Substitutions in a minibinder against a DUF4198 domain-containing protein

A tyrosine on one of the target's loops lay across the face of the starting binder's sheet, touching neighbouring strands at once. The target was a DUF4198 domain-containing protein from Acidobacteriota, possibly just one domain of it, and the binder was an 87-residue minibinder. All structures and effects on binding described here were predicted by computer, not measured in a laboratory.

Target sequence: MIKRCLLLLSFVTLAAASNFHIDLYQPTIVNGTTLKPGEARLELKENKAVLKQGKTTVEALVKVENAREKFPYTTVGYKEANHQIKDICLAGTTTRLVFE

Starting binder sequence: SDEFYAAIQEALLEALQEQGDDALELFDDLFEVIVEAVELRMEEDDEDEIYFDIQYDDDDYNITANIEVERDDGGVKITIDLDISNQ

Predicted complex (target, then binder):
């Protein structure tokens, strides 16, 4: 009779870096949809960013770039002074999301 | 460069003065944050005009900053607009 007590130290490493809190200072255009100033939640799924704000959900293709060092602060970059999103650098990660 | 730090200092002081005398106590913390953020953004972006927002939370305040960096042969110009709210 074989009984093994497996102490499963569950190393379920949920990628805690897949869901992010983003504060938008200004109206932000993502994939043709304008998000209002305020809190938004970002979920990263491979090369797709899903931004949720209240009842609004916007999906956009992104290029995921990795910096050499972690970003100390979240920043939201714009292509011009026209609210069109360019990229997001995510605090506590090396992840930069570049929007098409 | 000394020009870069001076440009940020000037823009941040102007933005804080618009918030009132009490906001000036945030200068040192915000200066450090903004310098680091602008340096990183200027390294990543070759364009003459760079636009971004930064999140910064204090124990007492939620602060966001809208930052515009304009650069040319004559130097760098920085514009900062702050939104400060109590927690």
């Amino acid at each position: 009779m074989i009984k093994r007590c497996l102490l499963l130290l569950s190393f379920v490493t949920l990628a805690a870096a897949s869901n992010f809190h983003i504060d938008l200072y200004q109206p932000t255009i993502v994939n043709g949809t304008t998000l209002k100033p305020g809190e938004a939640r970002l979920e990263l799924k491979e090369n797709k960013a899903v931004l949720k704000q209240g009842k609004t959900t916007v999906e956009a293709l992104v290029k995921v770039e990795n910096a050499r060092e972690k970003f100390p602060y979240t920043t939201v970059g714009y292509k011009e002074a026209n609210h069109q999103i360019k990229d997001i650098c995510l605090a506590g990660t090396t992840t930069r999301l570049v929007f098409e | 460069s000394d020009e870069f730090y001076a440009a940020i200092q000037e823009a941040l002081l102007e933005a804080l003065q618009e918030q009132g005398d009490d906001a000036l106590e945030l200068f040192d913390d915000l200066f450090e944050v903004i310098v680091e953020a602008v340096e990183l953004r200027m390294e990543e972006d070759d364009e003459d005009e760079i636009y971004f927002d930064i999140q910064y939370d204090d124990d007492d305040y939620n602060i966001t900053a809208n930052i515009e960096v304009e650069r040319d042969d004559g130097g760098v110009k920085i514009t900062i607009d702050l939104d400060i709210s109590n927690q």

That tyrosine was the target's Y25. Beside it, the binder's first strand paired through its backbone with the target's T74, V76 and Y78, joining the two sheets. The binder's second helix ran past the target's P72 and Y73 toward a charged patch of E65, K86, D87 and R96. In each trial, a script made substitutions in the best design so far, called the baseline.

Trial 1. Q55->E, in the binder's first strand, left computed binding about the same. The glutamine had packed against the target's I22, D23 and T74 and hydrogen-bonded to the backbone of D23. The glutamate kept the backbone pairing with T74 and formed a hydrogen bond to the target's Y25, but its charge sat near that of D23. Gains and costs may have cancelled, and the baseline was unchanged.

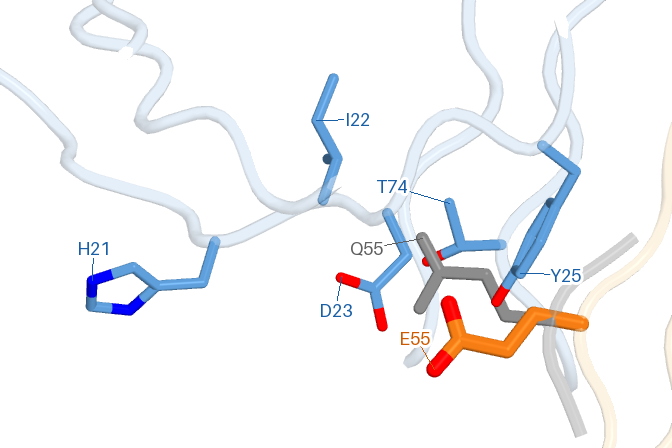
Q55->E near the target's I22, D23, Y25 and T74, with the old side chain gray, the new one orange and target residues blue. Here and below, any dashes link polar atoms that lie close in one sampled model; the text counts only contacts that most of the models share.

Trial 2. With I54->S, also in the first strand, computed binding went down. The isoleucine had rested on the target's Y73 and T75, whereas the small, polar serine hardly reached them. Losing nonpolar bulk where the sheets met probably loosened the fit, and isoleucine was retained.

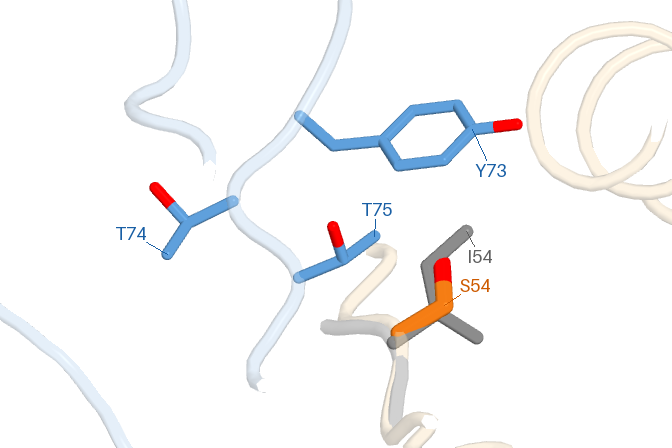
I54->S beside the target's Y73, T74 and T75.

Trial 3. E44->K reversed a charge on the second helix, and computed binding fell. The glutamate had formed a salt bridge with the target's R96, although it also lay near the target's acidic E65. The lysine only grazed A67 and R96. Attraction to the arginine apparently mattered more than repulsion from E65, and the substitution was dropped.

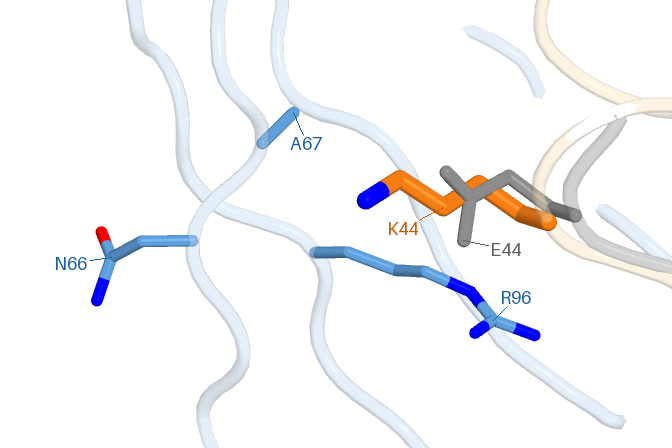
E44->K with the target's N66, A67 and R96.

Trial 4. Q55->R and D81->G were made together, and computed binding went up. The arginine packed on the target's D23 but lacked the glutamine's other contacts. In the third strand, the glycine gave up the aspartate's hydrogen bond to the target's Y25. Farther away, the binder's L40 gained contact with the target's F71, and the binder's E43 formed a salt bridge with the target's R68. Neither substitution could be credited from this trial alone, and both entered the baseline.

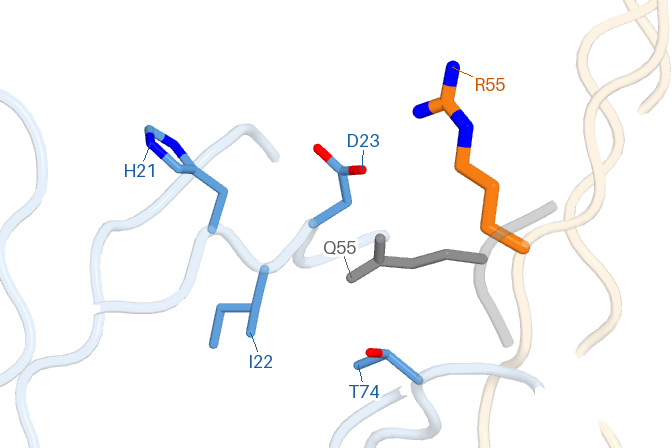
Q55->R near the target's H21, I22, D23 and T74.

Trial 5. Computed binding rose with L40->Y, on the second helix. The leucine had lain against the target's E69, F71 and P72. The tyrosine kept F71 and reached A67 and R96 instead of the other two. An aromatic ring can pack well against both a phenylalanine and the flat end of an arginine, which may explain the gain. The binder's D45 also acquired a salt bridge with R96, and this design became the baseline.

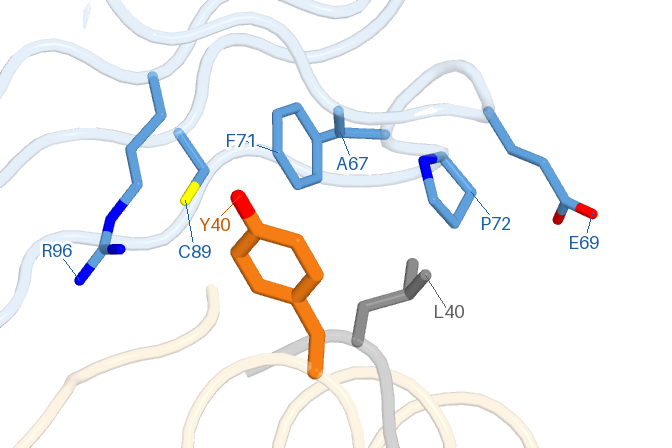
L40->Y among the target's A67, E69, F71, P72 and R96.

Trial 6. A37->T in the second helix and D83->W in the third strand sent computed binding sharply down. The alanine had only brushed the target's T75, and the aspartate had packed on the target's Y25. No reliable arrangement of the complex was predicted, so the new contacts were unknown. Either larger side chain might have crowded the interface, and both were discarded.

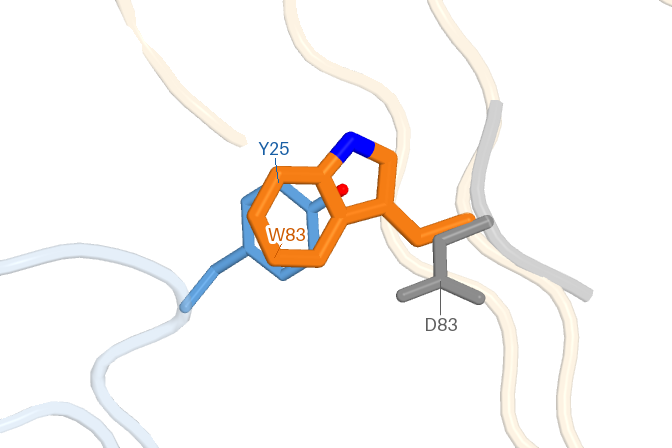
D83->W, laid onto the baseline's pose, beside the target's Y25.

Trial 7. When Y40->W was combined with Y51->I, computed binding dropped steeply. The binder's Y40 had packed on the target's A67, F71 and R96. Its Y51, in the first strand, had paired with the backbone of the target's Y78 and rested on E80 and A81. The variant could not be placed on the target with confidence. Tryptophan may have been too bulky, or isoleucine a poor replacement for a flat ring, but the effects were inseparable. Both tyrosines stayed.

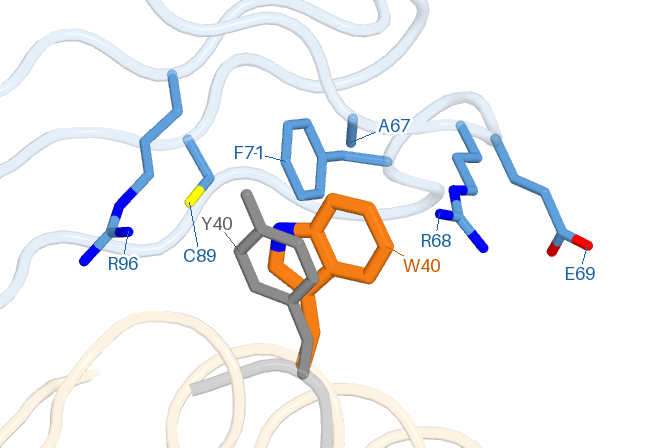
Y40->W, laid onto the baseline's pose, near the target's A67, F71 and R96.

Trial 8. R55->E raised computed binding. By this stage the arginine packed on the target's D23 and paired with the backbone of T74. The glutamate kept both contacts, adding packing on T74 and a hydrogen bond to the backbone of D23. Charge alone would have favored arginine beside an aspartate, so fit and hydrogen bonding probably counted for more. These contacts resembled those of the original glutamine, consistent with the tie in trial 1. E55 was carried into the baseline.

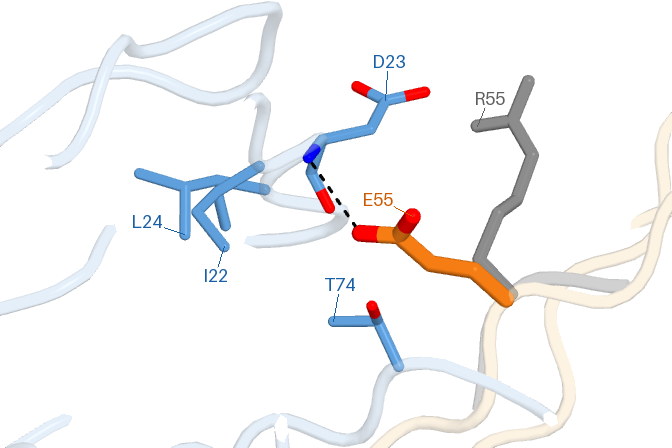
R55->E alongside the target's I22, D23, L24 and T74.

Trial 9. G81->D restored the starting residue in the third strand, and computed binding went down. Neither residue held a steady contact with the target, and the aspartate's earlier hydrogen bond to the target's Y25 did not return. The contacts did not explain the loss. The reversal did show that glycine was preferred in this background, suggesting that it had contributed in trial 4, and G81 was kept.

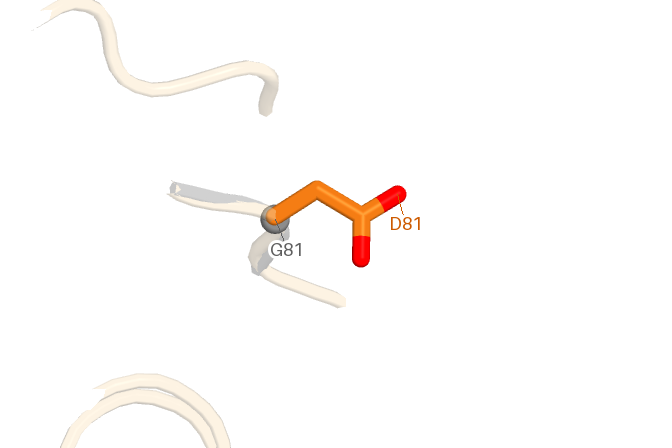
G81->D, with no target residue close enough to be drawn.

Trial 10. N62->R and N66->D, both in the second strand, made little difference to computed binding. The arginine formed a salt bridge with the target's D23, where the asparagine had made no lasting contact. Position 66 went from skimming the target's Y25 and Q26 to skimming only Q26. An exposed salt bridge often gains little because water competes for both charges, though the two substitutions could also have offset each other. Neither was adopted.

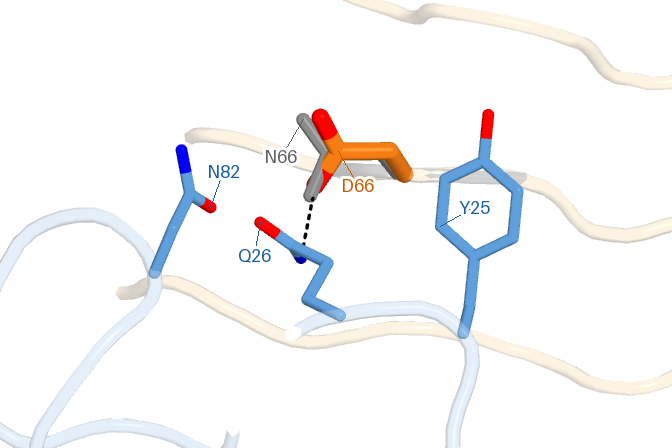
N66->D near the target's Y25 and Q26.

Trial 11. Computed binding fell a long way with V33->I and D53->N. On the second helix, the isoleucine packed on the target's Y73 as the valine had. In the first strand, the asparagine kept the backbone pairing with the target's V76 but lost the aspartate's packing on Y25 and hydrogen bond to Q26. Those losses made position 53 a plausible cause, although the extra bulk at 33 could not be excluded. The baseline stood.

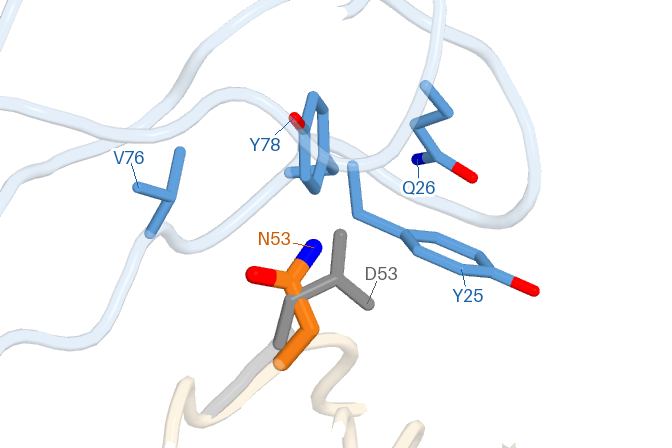
D53->N with the target's Y25, Q26, V76 and Y78.

Trial 12. F52->N together with D53->N brought a large fall in computed binding. The phenylalanine had packed on the target's T75, next to the aspartate's contacts with Y25, Q26 and V76. The prediction gave no trustworthy complex to inspect, and the pair was rejected. Sharing D53->N with trial 11 strengthened the suspicion that the aspartate mattered, but removing a large nonpolar side chain from the pairing strand could have been damaging by itself.

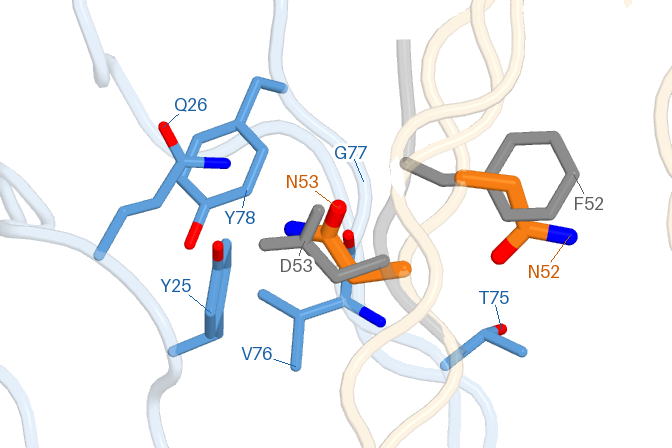
F52->N and D53->N, laid onto the baseline's pose, near the target's Y25, Q26, T75 and V76.

Trial 13. T64->L, in the second strand, held computed binding roughly level. The threonine had packed on the target's Y25, and the leucine touched both Y25 and D23. Nonpolar contact with a charged residue probably offered little, so the longer reach brought no clear benefit. Threonine remained.

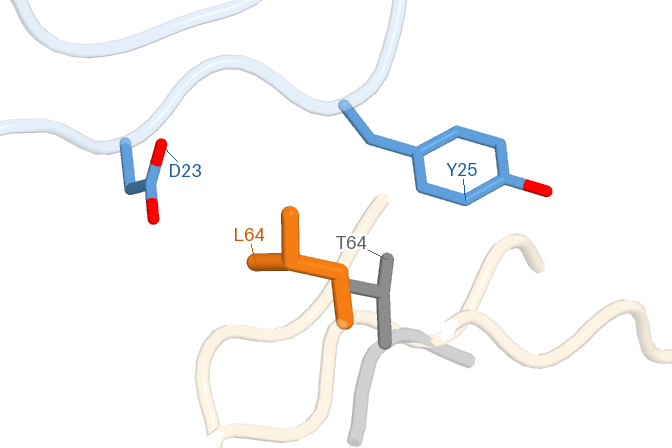
T64->L beside the target's D23 and Y25.

Trial 14. R41->N, on the second helix, drove computed binding far down. The arginine had hydrogen-bonded to the target's T75 and formed a salt bridge with D87, despite lying near the target's positive R96. The shorter, neutral asparagine made no steady contact, and the binder's E36 and Y40 lost some packing too. The arginine's length and charge seemed to anchor the helix, and it was retained.

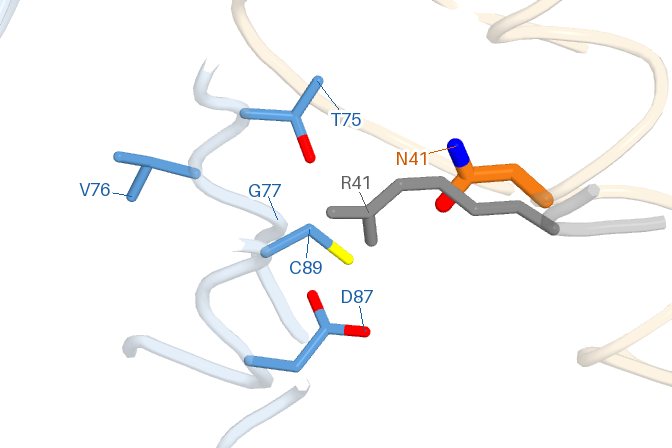
R41->N near the target's T75, V76, G77 and D87.

Trial 15. After V33->L and E55->H, computed binding was much lower. The leucine still packed on the target's Y73. The histidine kept the hydrogen bond to the backbone of the target's D23 and touched Y25, but lost both packing and backbone pairing with T74. The strand pairing may have frayed, although this was also the second steep loss involving a larger residue at 33. With the cause unresolved, both substitutions were set aside.

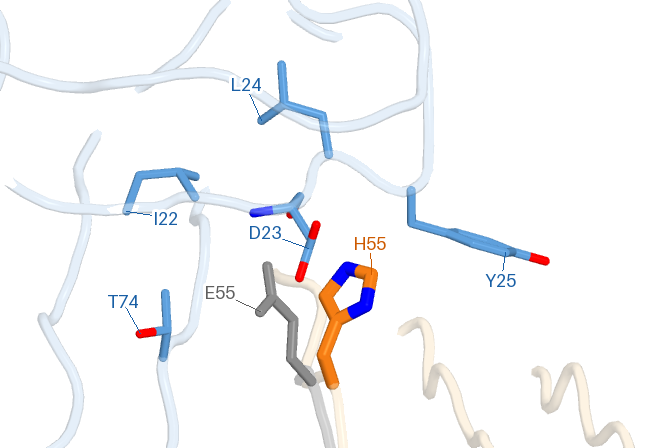
E55->H among the target's I22, D23, Y25 and T74.

Trial 16. I54->Q lowered computed binding. The glutamine packed on the target's T75 as the isoleucine had, while the binder's E55 lost its packing on the target's D23 and its E36 lost contact with the target's P72. Together with the serine in trial 2, this suggested that size was not enough and that the position suited a nonpolar, branched residue, which also favors strand structure. I54 stayed.

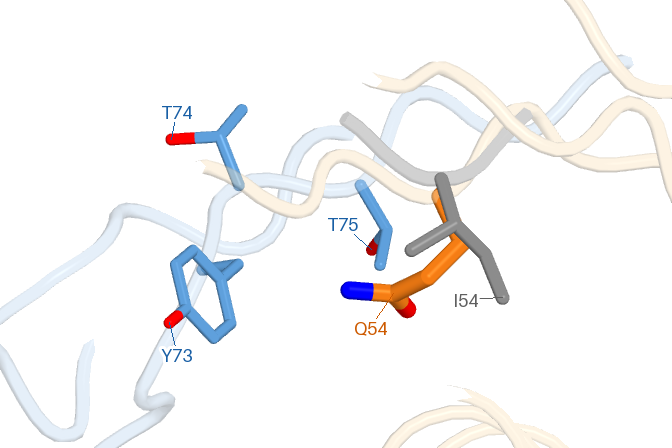
I54->Q against the target's Y73, T74 and T75.

Trial 17. With Y40->D, computed binding went down heavily. The tyrosine's packing on the target's A67, F71 and R96 vanished, and the aspartate found no stable partner, even with that arginine in the region. A regained salt bridge from the binder's E44 to R96 did not compensate. This patch appeared to need a broad, largely nonpolar side chain, and the baseline kept its tyrosine.

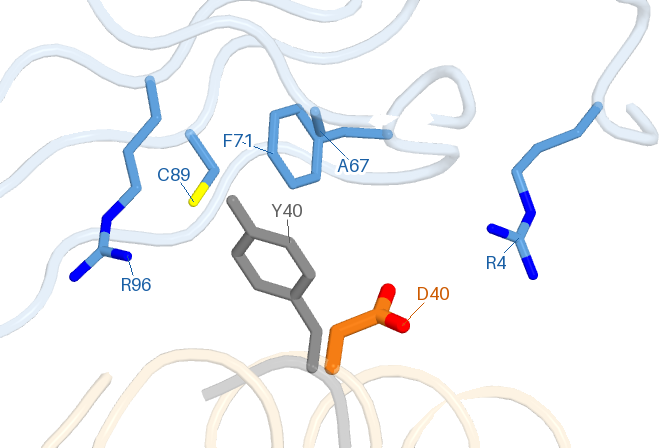
Y40->D near the target's A67, F71, C89 and R96.

Trial 18. S85->K, in the third strand, left computed binding essentially unchanged. Neither side chain engaged the target steadily, so the added charge presumably faced solvent. The substitution was not carried forward.

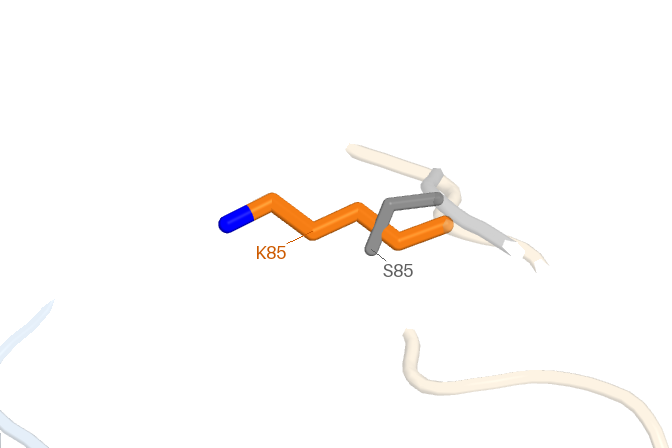
S85->K, with no target residue near enough to be drawn.

Trial 19. Computed binding scarcely moved with E36->G, on the second helix. The glutamate had packed on the target's P72 while sitting near the target's like-charged E69, and the glycine did neither. Relief of repulsion may have balanced the lost packing. The baseline was left as it was.

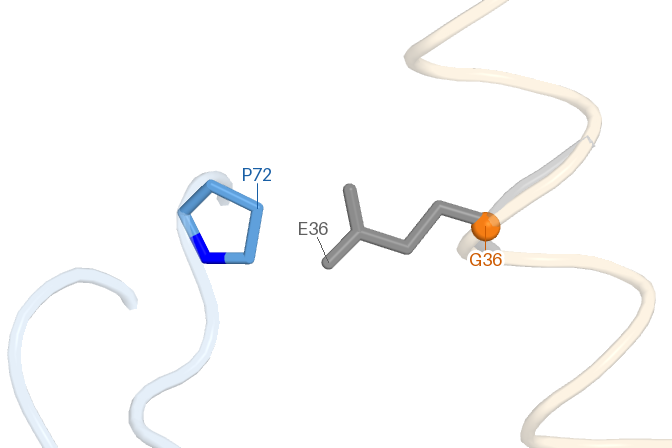
E36->G beside the target's P72.

The best design overall was the one from trial 8, which differed from the start by L40->Y, Q55->E and D81->G. Its computed binding was far above that of the starting design, and its interface was predicted with confidence.

Final binder sequence: SDEFYAAIQEALLEALQEQGDDALELFDDLFEVIVEAVEYRMEEDDEDEIYFDIEYDDDDYNITANIEVERDDGGVKITIGLDISNQ

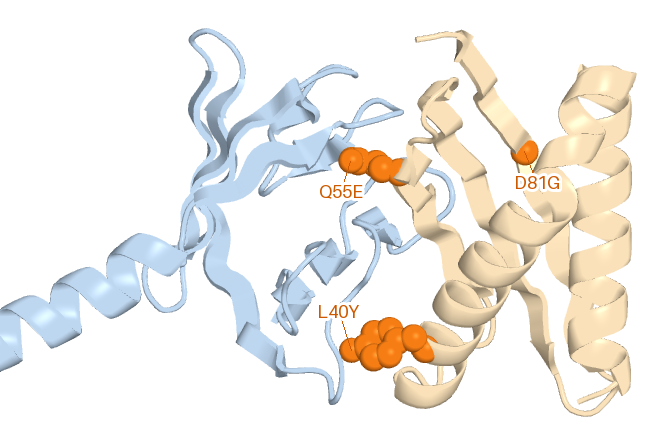
The whole final complex, with the target pale blue, the binder pale orange and the side chains that differ from the start as orange spheres.

For this target, the predictions favored a binder strand paired with the backbone of the target's T74, V76 and Y78. Along it, they preferred nonpolar I54 against the target's T75, and glutamate over arginine at 55, hydrogen-bonded to the backbone of the target's D23. Glutamine had done about as well as glutamate in the starting design. The binder's Y51, F52 and D53 also looked worth preserving, as did V33 on the helix, though these were only changed in pairs.

On the helix, the clearest predicted preferences were a tyrosine at 40 covering the target's A67, F71 and R96, and an arginine at 41 reaching its T75 and D87. Acidic binder residues at 44, 45 and 47 bordered the target's K86 and R96. Glycine was favored over aspartate at 81 for reasons the contacts did not reveal, while the substitutions tried at 36, 62, 64, 66 and 85 made little difference. The predictions argued against polar residues at 54, a small acid at 40, a short neutral residue at 41 and a positive charge at 44.